Editing a nanobody against a Bdellovibrionota protein

The target is an endonuclease/exonuclease/phosphatase domain-containing protein from Bdellovibrionota.

Target sequence: MKLKVLSYNIHKGYDWKMQNYFLQDMKTLIQSSSADIVFLQEVVGENLNYRRKGLVDSQFEFFADSIWQHYSYARNALYDHGHHGNLILSKYPIESWENINLSTNTLERRGLLVCKIRLSEQQYVYAACVHLNLLHSGRMRQYQMIKEKMLSLNLSDQPPVIIAGDFNDWNKKAHHVFEQELGMSETHKVHHGMLAKTFPAHYPMLSLDRIYVKNLQVTNAEVIKSQGMQHLSDHLPLFCDLETL

Starting nanobody, numbered sequentially along the chain: QVQLQESGGGLVQPGGSLRLSCAASGFIFSYGWMSWVRQAPGEGREWVSGISGGGSFTDYADSVKGRFTIARDNVKNTLYLLMDSLKSDDTAVYYCAKSPDGVRSRSLGFYDSWGQGTQVTVSS

Structure prediction before any mutation:
Amino acid sequence: MKLKVLSYNIHKGYDWKMQNYFLQDMKTLIQSSSADIVFLQEVVGENLNYRRKGLVDSQFEFFADSIWQHYSYARNALYDHGHHGNLILSKYPIESWENINLSTNTLERRGLLVCKIRLSEQQYVYAACVHLNLLHSGRMRQYQMIKEKMLSLNLSDQPPVIIAGDFNDWNKKAHHVFEQELGMSETHKVHHGMLAKTFPAHYPMLSLDRIYVKNLQVTNAEVIKSQGMQHLSDHLPLFCDLETL
Amino acid sequence: QVQLQESGGGLVQPGGSLRLSCAASGFIFSYGWMSWVRQAPGEGREWVSGISGGGSFTDYADSVKGRFTIARDNVKNTLYLLMDSLKSDDTAVYYCAKSPDGVRSRSLGFYDSWGQGTQVTVSS
């Protein structure tokens, strides 16, 4: 079975300067990718300023209306006038979900959003969305928390697993846990021999966004840069084509 | 404590119309995806229609498209189902159901709160 996957930190719908709101253009980009499962970070669930821009519903409802009707949204950051968090959109039904608190301090409120997605009567996939800490020490703890959660699922039937999002892994330490301890592969690294550069979008230097997979074959991986779409967010979208074994 | 209370069911002739209401309390009504689900005699539950928290986005089962209209009033905390052109196959108990905040699916296992149901009977 073939799966198309996209991960995108949408920066609350704004460009890198927080000057232009590009939510519709982001939706068009996501639709054109034909991704079956979409992992979004920094998705706004409520904000009074966004209502002034004509958004009556949440950003996650705005995306779901035209992309995929199945979703799970987990708010991670709460503030006086709203919240934002992680979103998984799926072409396929979501059978269960859980948001694991990954917060390691009071300044960085983070979560692991895990969904069990039913692909068919006999097949499912675990899909997890992350947006991890900026600081190294917090992130090292988060890698261990994610490892413990993934091991606790007791995946004796060895289903496909996808962990995607903004790892903020600027110093490239995530491979110790995800590759060496969990036996996962990063899709861009497997396909191209190196991690994708996704940040900042206008001059990509850092490999912050990742798609880690287990029990899936990577058949393509790319960073989406086409037709001026680099200015929509401060991150570039990361895309891959996958096939079940 | 989440509470959902359906009303507006009854006996109606084929081709007739009914308006169901669901009064909601115990949660922030405008945040959640909500749905109508029905259960015909001797059948499992069937998802009928759903609506986004702000009301901008709706979805319908193929069996009711063009005949049923879902609506919500976020001031009165009330969900509606306007049923037109009713058929005998629409005879069922109709339930109001709430998704957890931030979750949308047609899968019935995701709804964490249900009303008691209101009976709709379409018979000549």
């Amino acid at each position: 079975m073939k799966l198309k996957v996209l991960s995108y930190n949408i920066h609350k719908g704004y460009d890198w300067k927080m000057q232009n709101y590009f939510l519709q253009d982001m939706k068009t980009l996501i639709q054109s990718s034909s991704a079956d499962i979409v992992f979004l970070q920094e998705v706004v669930g409520e904000n009074l300023n966004y209502r002034r821009k004509g958004l009556v519903d949440s950003q996650f409802e705005f995306f779901a209306d035209s992309i995929w009707q199945h979703y799970s949204y987990a708010r991670n950051a709460l503030y006086d006038h709203g919240h934002h968090g992680n979103l998984i959109l799926s072409k396929y039904p979501i059978e269960s979900w859980e948001n694991i608190n990954l917060s390691t301090n009071t300044l960085e409120r983070r979560g692991l959003l895990v969904c069990k997605i039913r692909l068919s009567e006999q097949q499912y996939v675990y899909a997890a969305c992350v947006h991890l800490n900026l600081l190294h020490s917090g992130r090292m703890r988060q890698y261990q928390m994610i490892k413990e959660k993934m091991l606790s699922l007791n995946l004796s039937d060895q289903p496909p697993v996808i962990i995607a999002g903004d790892f903020n892994d600027w110093n490239k330490k995530a491979h110790h846990v995800f590759e060496q301890e969990l036996g996962m592969s990063e899709t861009h690294k497997v396909h191209h021999g190196m991690l994708a550069k996704t940040f900042p979008a206008h001059y990509p230097m850092l490999s912050l966004d990742r798609i880690y997979v287990k029990n899936l074959q990577v058949t393509n991986a790319e960073v989406i840069k086409s037709q001026g779409m680099q200015h929509l967010s401060d991150h570039l979208p990361l895309f891959c084509d996958l096939e079940t074994l | 404590q989440v509470q959902l209370q359906e009303s507006g069911g009854g006996l109606v002739q084929p081709g007739g119309s009914l308006r169901l209401s669901c009064a909601a309390s115990g949660f922030i009504f405008s945040y959640g995806w909500m749905s109508w689900v029905r259960q015909a005699p001797g059948e499992g539950r069937e998802w009928v229609s759903g609506i986004s928290g702000g009301g901008s986005f709706t979805d319908y089962a193929d069996s009711v498209k063009g005949r049923f209209t879902i609506a919500r009033d976020n001031v009165k905390n009330t969900l509606y189902l306007l049923m037109d052109s009713l058929k005998s196959d629409d005879t069922a108990v109709y339930y109001c159901a709430k998704s957890p905040d931030g979750v949308r699916s047609r899968s019935l296992g995701f709804y964490d709160s249900w009303g008691q149901g209101t009976q709709v009977t379409v018979s000549s």

All structures and binding outcomes here are computed predictions, not measurements.

The first mutant changes the binder's CDR3 loop: V to I at position 103, S to M at 105 and F to E at 110. V103 rests on target W97, S105 grazes target H70, and F110 covers target I94, E95 and W97. With these edits, affinity will probably fall sharply. No reliable complex emerges, perhaps partly because glutamate puts a negative charge beside target E95.

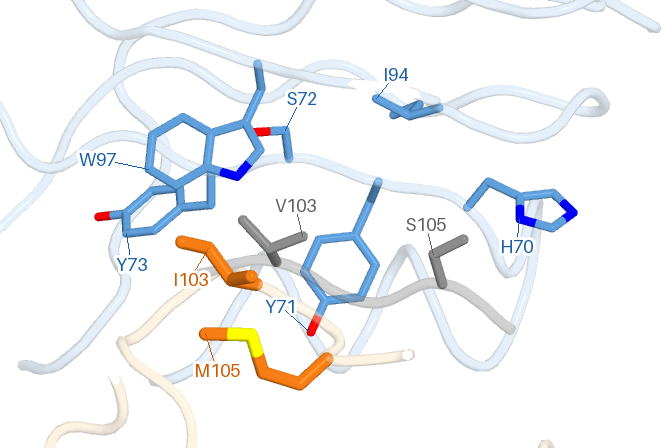
V to I at 103 and S to M at 105 near target H70 and W97, with old side chains gray, new ones orange and target residues blue. Dashes in these pictures mark polar contacts in a single prediction; only those that persist from model to model count as bonds in the text.

Next comes S to R at position 52, in CDR2, where serine hydrogen-bonds to target D57 and touches target E61. The predicted call is reduced binding. Arginine might seem suited to these acids, but its placement is too uncertain to explain the loss.

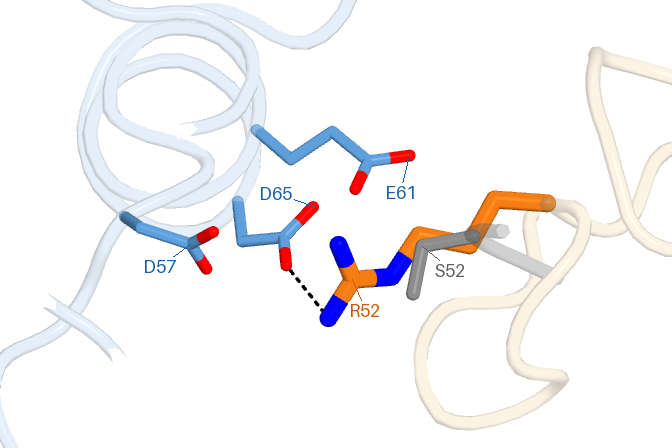
S to R at 52, with target D57, E61 and D65.

G to N at position 109 replaces a glycine with no stable target contact. The substitution is predicted to be neutral for affinity. Asparagine finds no lasting partner either, so the starting design remains the running best.

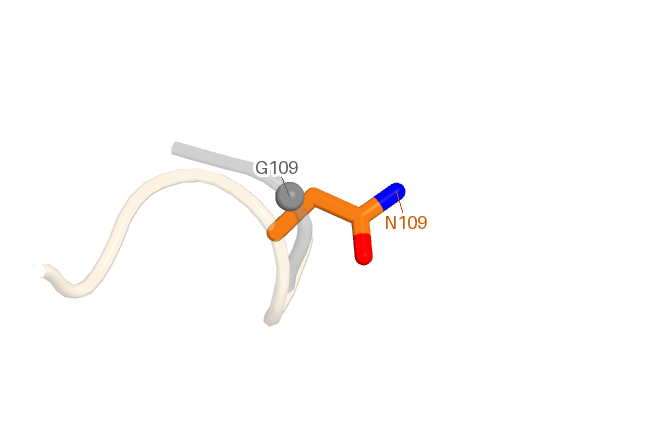
G to N at 109, with no target residue near enough to draw.

The next mutant combines G to S at position 102, V to S at 103, S to R at 105 and F to S at 110. G102 pairs backbones with target Y73, V103 and F110 share target W97, and S105 brushes target H70. The set is likely very detrimental to binding. It has no dependable pose, plausibly because small serines cannot replace two hydrophobic side chains.

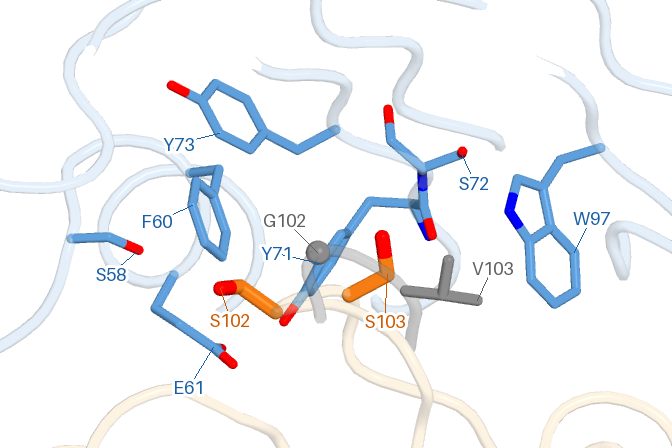
V to S at 103 and G to S at 102, overlaid on the earlier pose near target Y73 and W97.

F to Y at position 57 alters a ring lying against target D57, E61, F62 and D65. The edit appears inconsequential for predicted binding and is not kept. Tyrosine preserves those contacts, suggesting that the ring matters more than the hydroxyl, although binder R104 gains a hydrogen bond to target Q69.

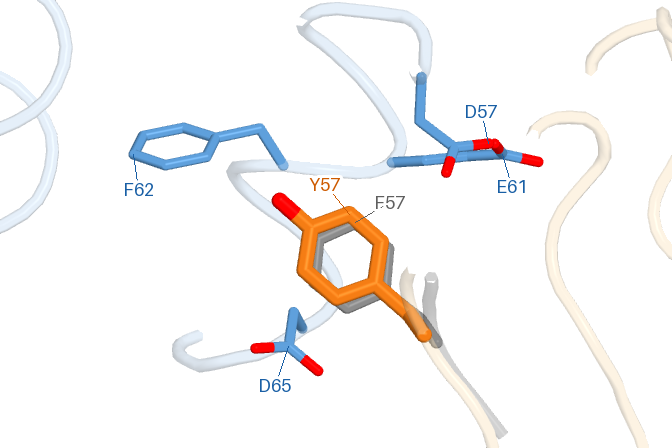
F to Y at 57, with target D57, E61, F62 and D65.

Another mutant carries Y to L at position 31, S to D at 52, G to D at 54 and F to N at 57. Y31 hydrogen-bonds to target E46, S52 and G54 bond to target D57, and binder F57 lies across the neighboring helix. Affinity will probably drop steeply. No clear binding mode remains, and the added aspartates may be repelled by this acidic patch.

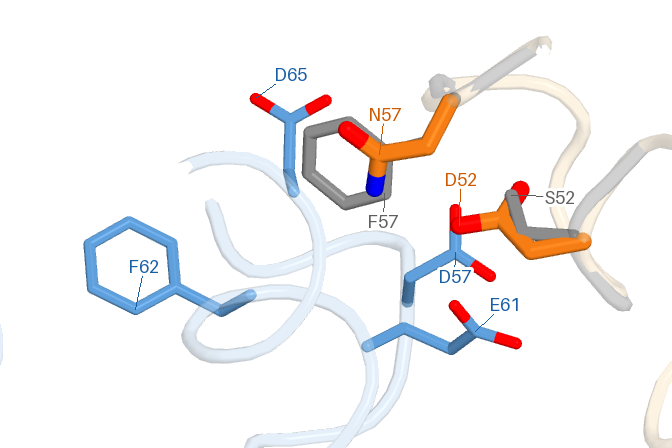
F to N at 57 and S to D at 52, overlaid on the earlier pose near target D57 and E61.

Now take S to R at position 52, D to E at 101 and V to Q at 103. S52 bonds to target D57, D101 skims target Y73, and V103 leans on target W97. The prediction is greatly enhanced binding, making this the running best. R52 forms salt bridges with target E61 and D65, while E101 only grazes target R75. Q103 still touches W97 and adds hydrogen bonds to target S72 and the Y73 backbone.

Elsewhere, binder R104 gains a salt bridge to target D65 and binder S105 bonds to the target's I94 backbone, while binder G53 and G54 release target D57. Since arginine alone fares worse, the gain probably depends on its companion edits.

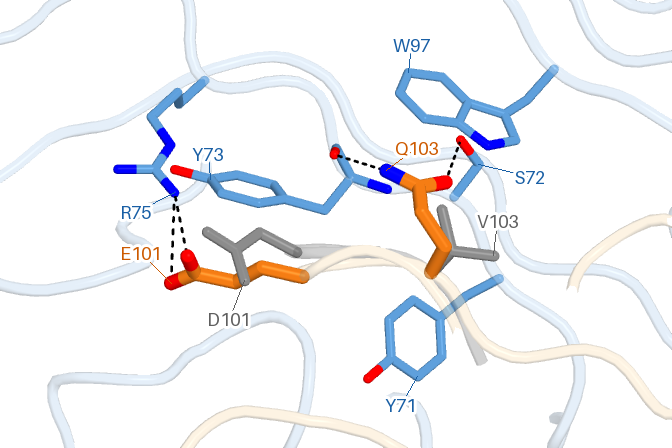
V to Q at 103 and D to E at 101, with target S72, Y73, R75 and W97.

The following mutant has P to W at position 100, Q to M at 103 and R to N at 104. P100 lightly touches target W97, Q103 bonds to target S72 and Y73, and R104 engages target D65, Q69 and Y71. These substitutions are predicted to reduce affinity severely. The pose becomes uncertain, possibly because methionine lacks glutamine's hydrogen-bonding amide and asparagine lacks arginine's charge.

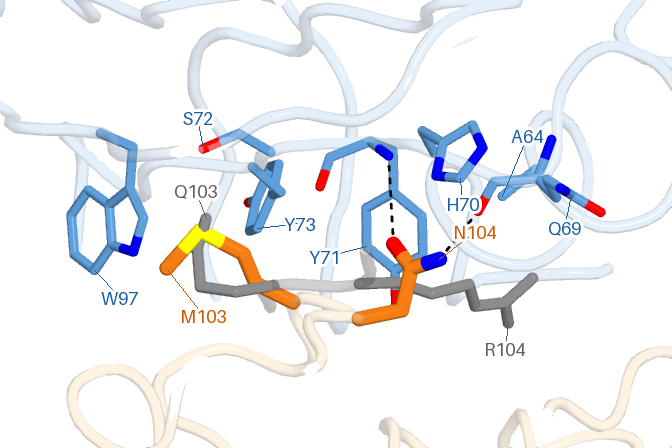
R to N at 104 and Q to M at 103, with target Q69, Y71, S72 and W97.

Next are F to W at position 57, S to L at 105, S to T at 107 and F to H at 110. Binder F57 meets target D65, while the other three lie along target residues 94 to 97. Relative to the running best, this is likely very harmful to binding. With no trustworthy pose, the cause stays unclear.

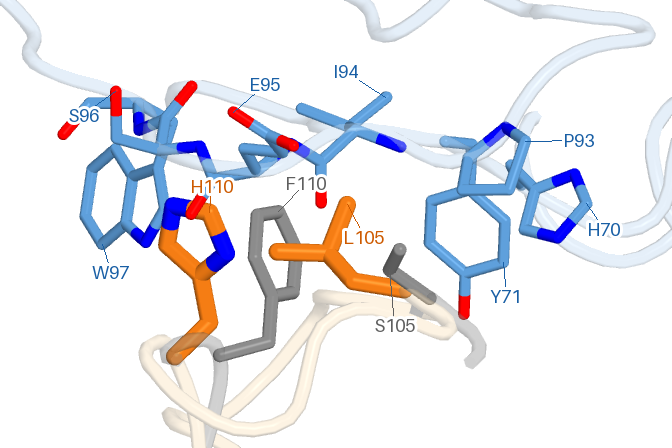
F to H at 110 and S to L at 105, overlaid on the earlier pose near target I94 and W97.

Another mutant joins S to T at position 56, R to N at 106, S to R at 107 and G to D at 109. R106 rests on target H70, S56 brushes target D65, and S107 and G109 skim target E95. The combination appears detrimental to predicted binding. R107 gains a salt bridge to E95, but the bridges from binder R52 to target E61 and binder R104 to target D65 disappear, which may outweigh it.

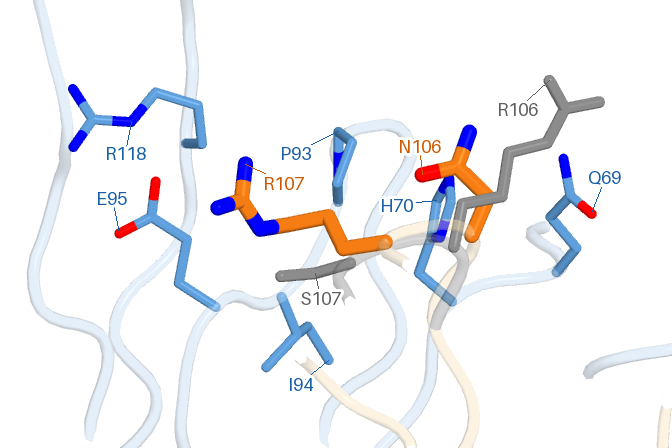
S to R at 107 and R to N at 106, with target H70, P93 and E95.

F to Y at position 57 returns, with the ring now resting on target D65. Affinity will probably stay put. Tyrosine makes the same contact, which likely explains the tie, and the running best is unchanged.

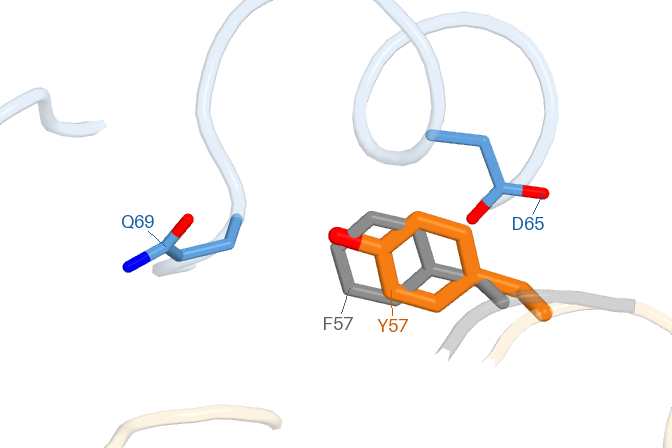
F to Y at 57, with target D65 and Q69.

Then come Y to R at position 31, R to K at 52, F to Y at 57 and G to N at 109. Y31 grazes target E46, R52 bridges target E61 and D65, F57 touches that same D65, and G109 brushes target E95. The predicted call is enhanced binding, and all four edits carry forward. K52 keeps the D65 bridge, R31 and Y57 mirror their predecessors, and N109 hydrogen-bonds to the E95 backbone. That bond or the added positive charge may help, but neither is isolated here.

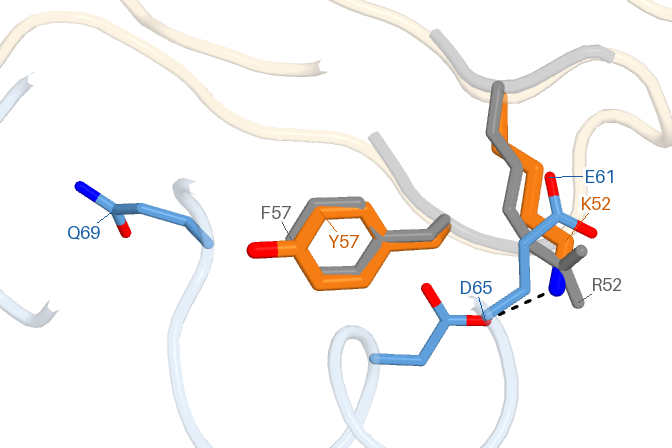
R to K at 52 and F to Y at 57, with target E61, D65 and Q69.

The next mutant has I to T at position 28, K to S at 52, Q to I at 103 and F to V at 110. I28 has no lasting contact, K52 bridges target D65, Q103 bonds to target S72 and Y73, and F110 spans target residues 94 to 97. The substitutions reduce predicted affinity. S52 bonds to target D57, I103 packs without hydrogen bonds, and V110 reaches only target W97. Binder positions 52 and 104 both lose their D65 bridges, a plausible cause.

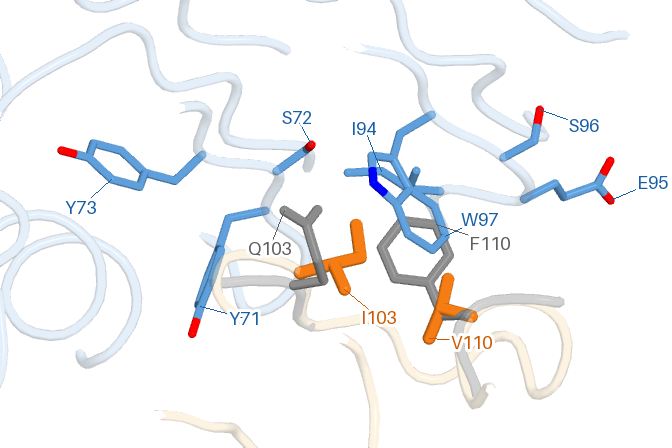
Q to I at 103 and F to V at 110, with target S72, I94 and W97.

F to I at position 110 replaces the ring covering target I94, E95, S96 and W97. The edit is likely beneficial for binding and joins the running best. Isoleucine only skims I94, E95 and S96, so the contacts do not explain the gain.

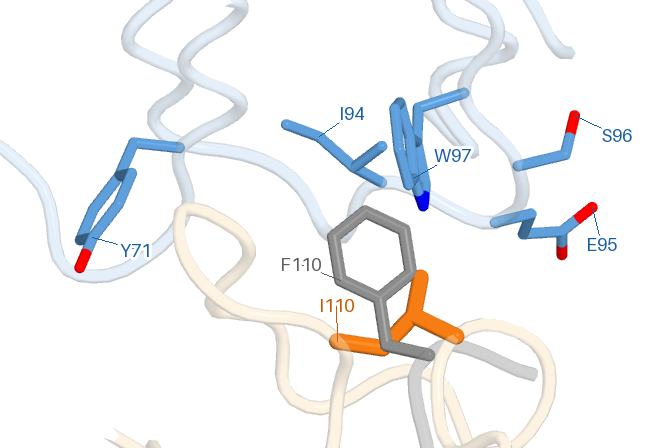
F to I at 110, with target I94, E95, S96 and W97.

K to Y at position 52 replaces a lysine now bridging target D57 and D65. This appears detrimental to modelled binding. Tyrosine still touches target E61 but forms no salt bridge, suggesting that charge matters in this setting.

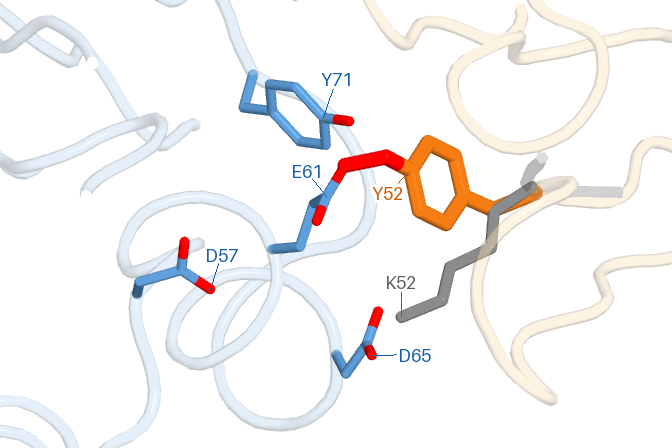
K to Y at 52, with target D57, E61 and D65.

Q to I at position 103 replaces the glutamine that bonds to target S72 and Y73 and leans on target W97. Affinity will probably hold steady, so glutamine stays. Isoleucine nestles against target S72, I94 and W97, and binder I110 now reaches W97 too, so added packing may offset the lost hydrogen bonds.

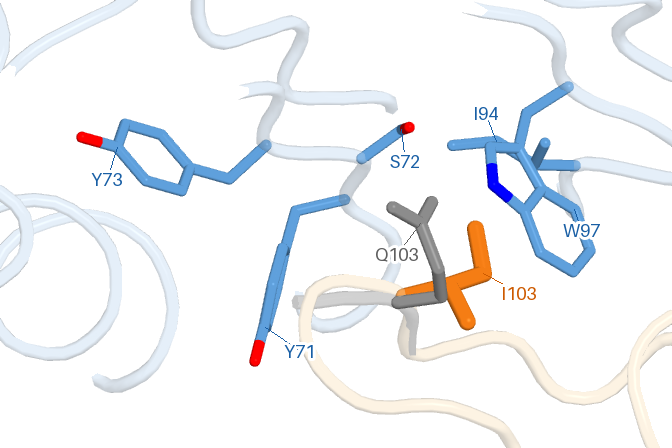
Q to I at 103, with target S72, Y73, I94 and W97.

The overall best carries R31, K52, Y57, E101, Q103, N109 and I110. It is predicted to bind far better than the start, with a confidently modelled interface.

Final sequence: QVQLQESGGGLVQPGGSLRLSCAASGFIFSRGWMSWVRQAPGEGREWVSGIKGGGSYTDYADSVKGRFTIARDNVKNTLYLLMDSLKSDDTAVYYCAKSPEGQRSRSLNIYDSWGQGTQVTVSS

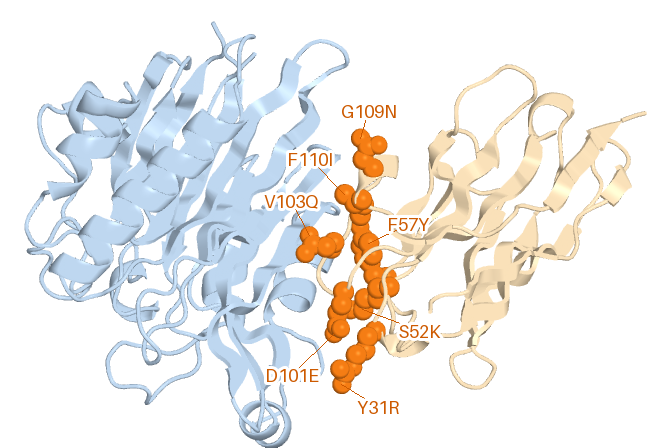
The final complex, with the target pale blue, the binder pale orange and side chains changed from the start as orange spheres.

The predictions favor a binder whose CDR3 pairs backbones with the target's strand, G102 with target Y73 and R104 with target Y71. They also favor positive charge near target D57, E61 and D65, supplied by K52 and R104, although arginine at 52 does not help by itself. Binder position 103 accepts glutamine or isoleucine against target W97, position 57 accepts phenylalanine or tyrosine, and position 110 does better with isoleucine than phenylalanine. Serine at 105 offers a hydrogen bond to the target's I94 backbone.

The predictions disfavor tyrosine at 52. Less certainly, since the evidence comes from combined edits, they disfavor acids at 52 and 54, polar residues at 110 and losing the salt bridges to target D65.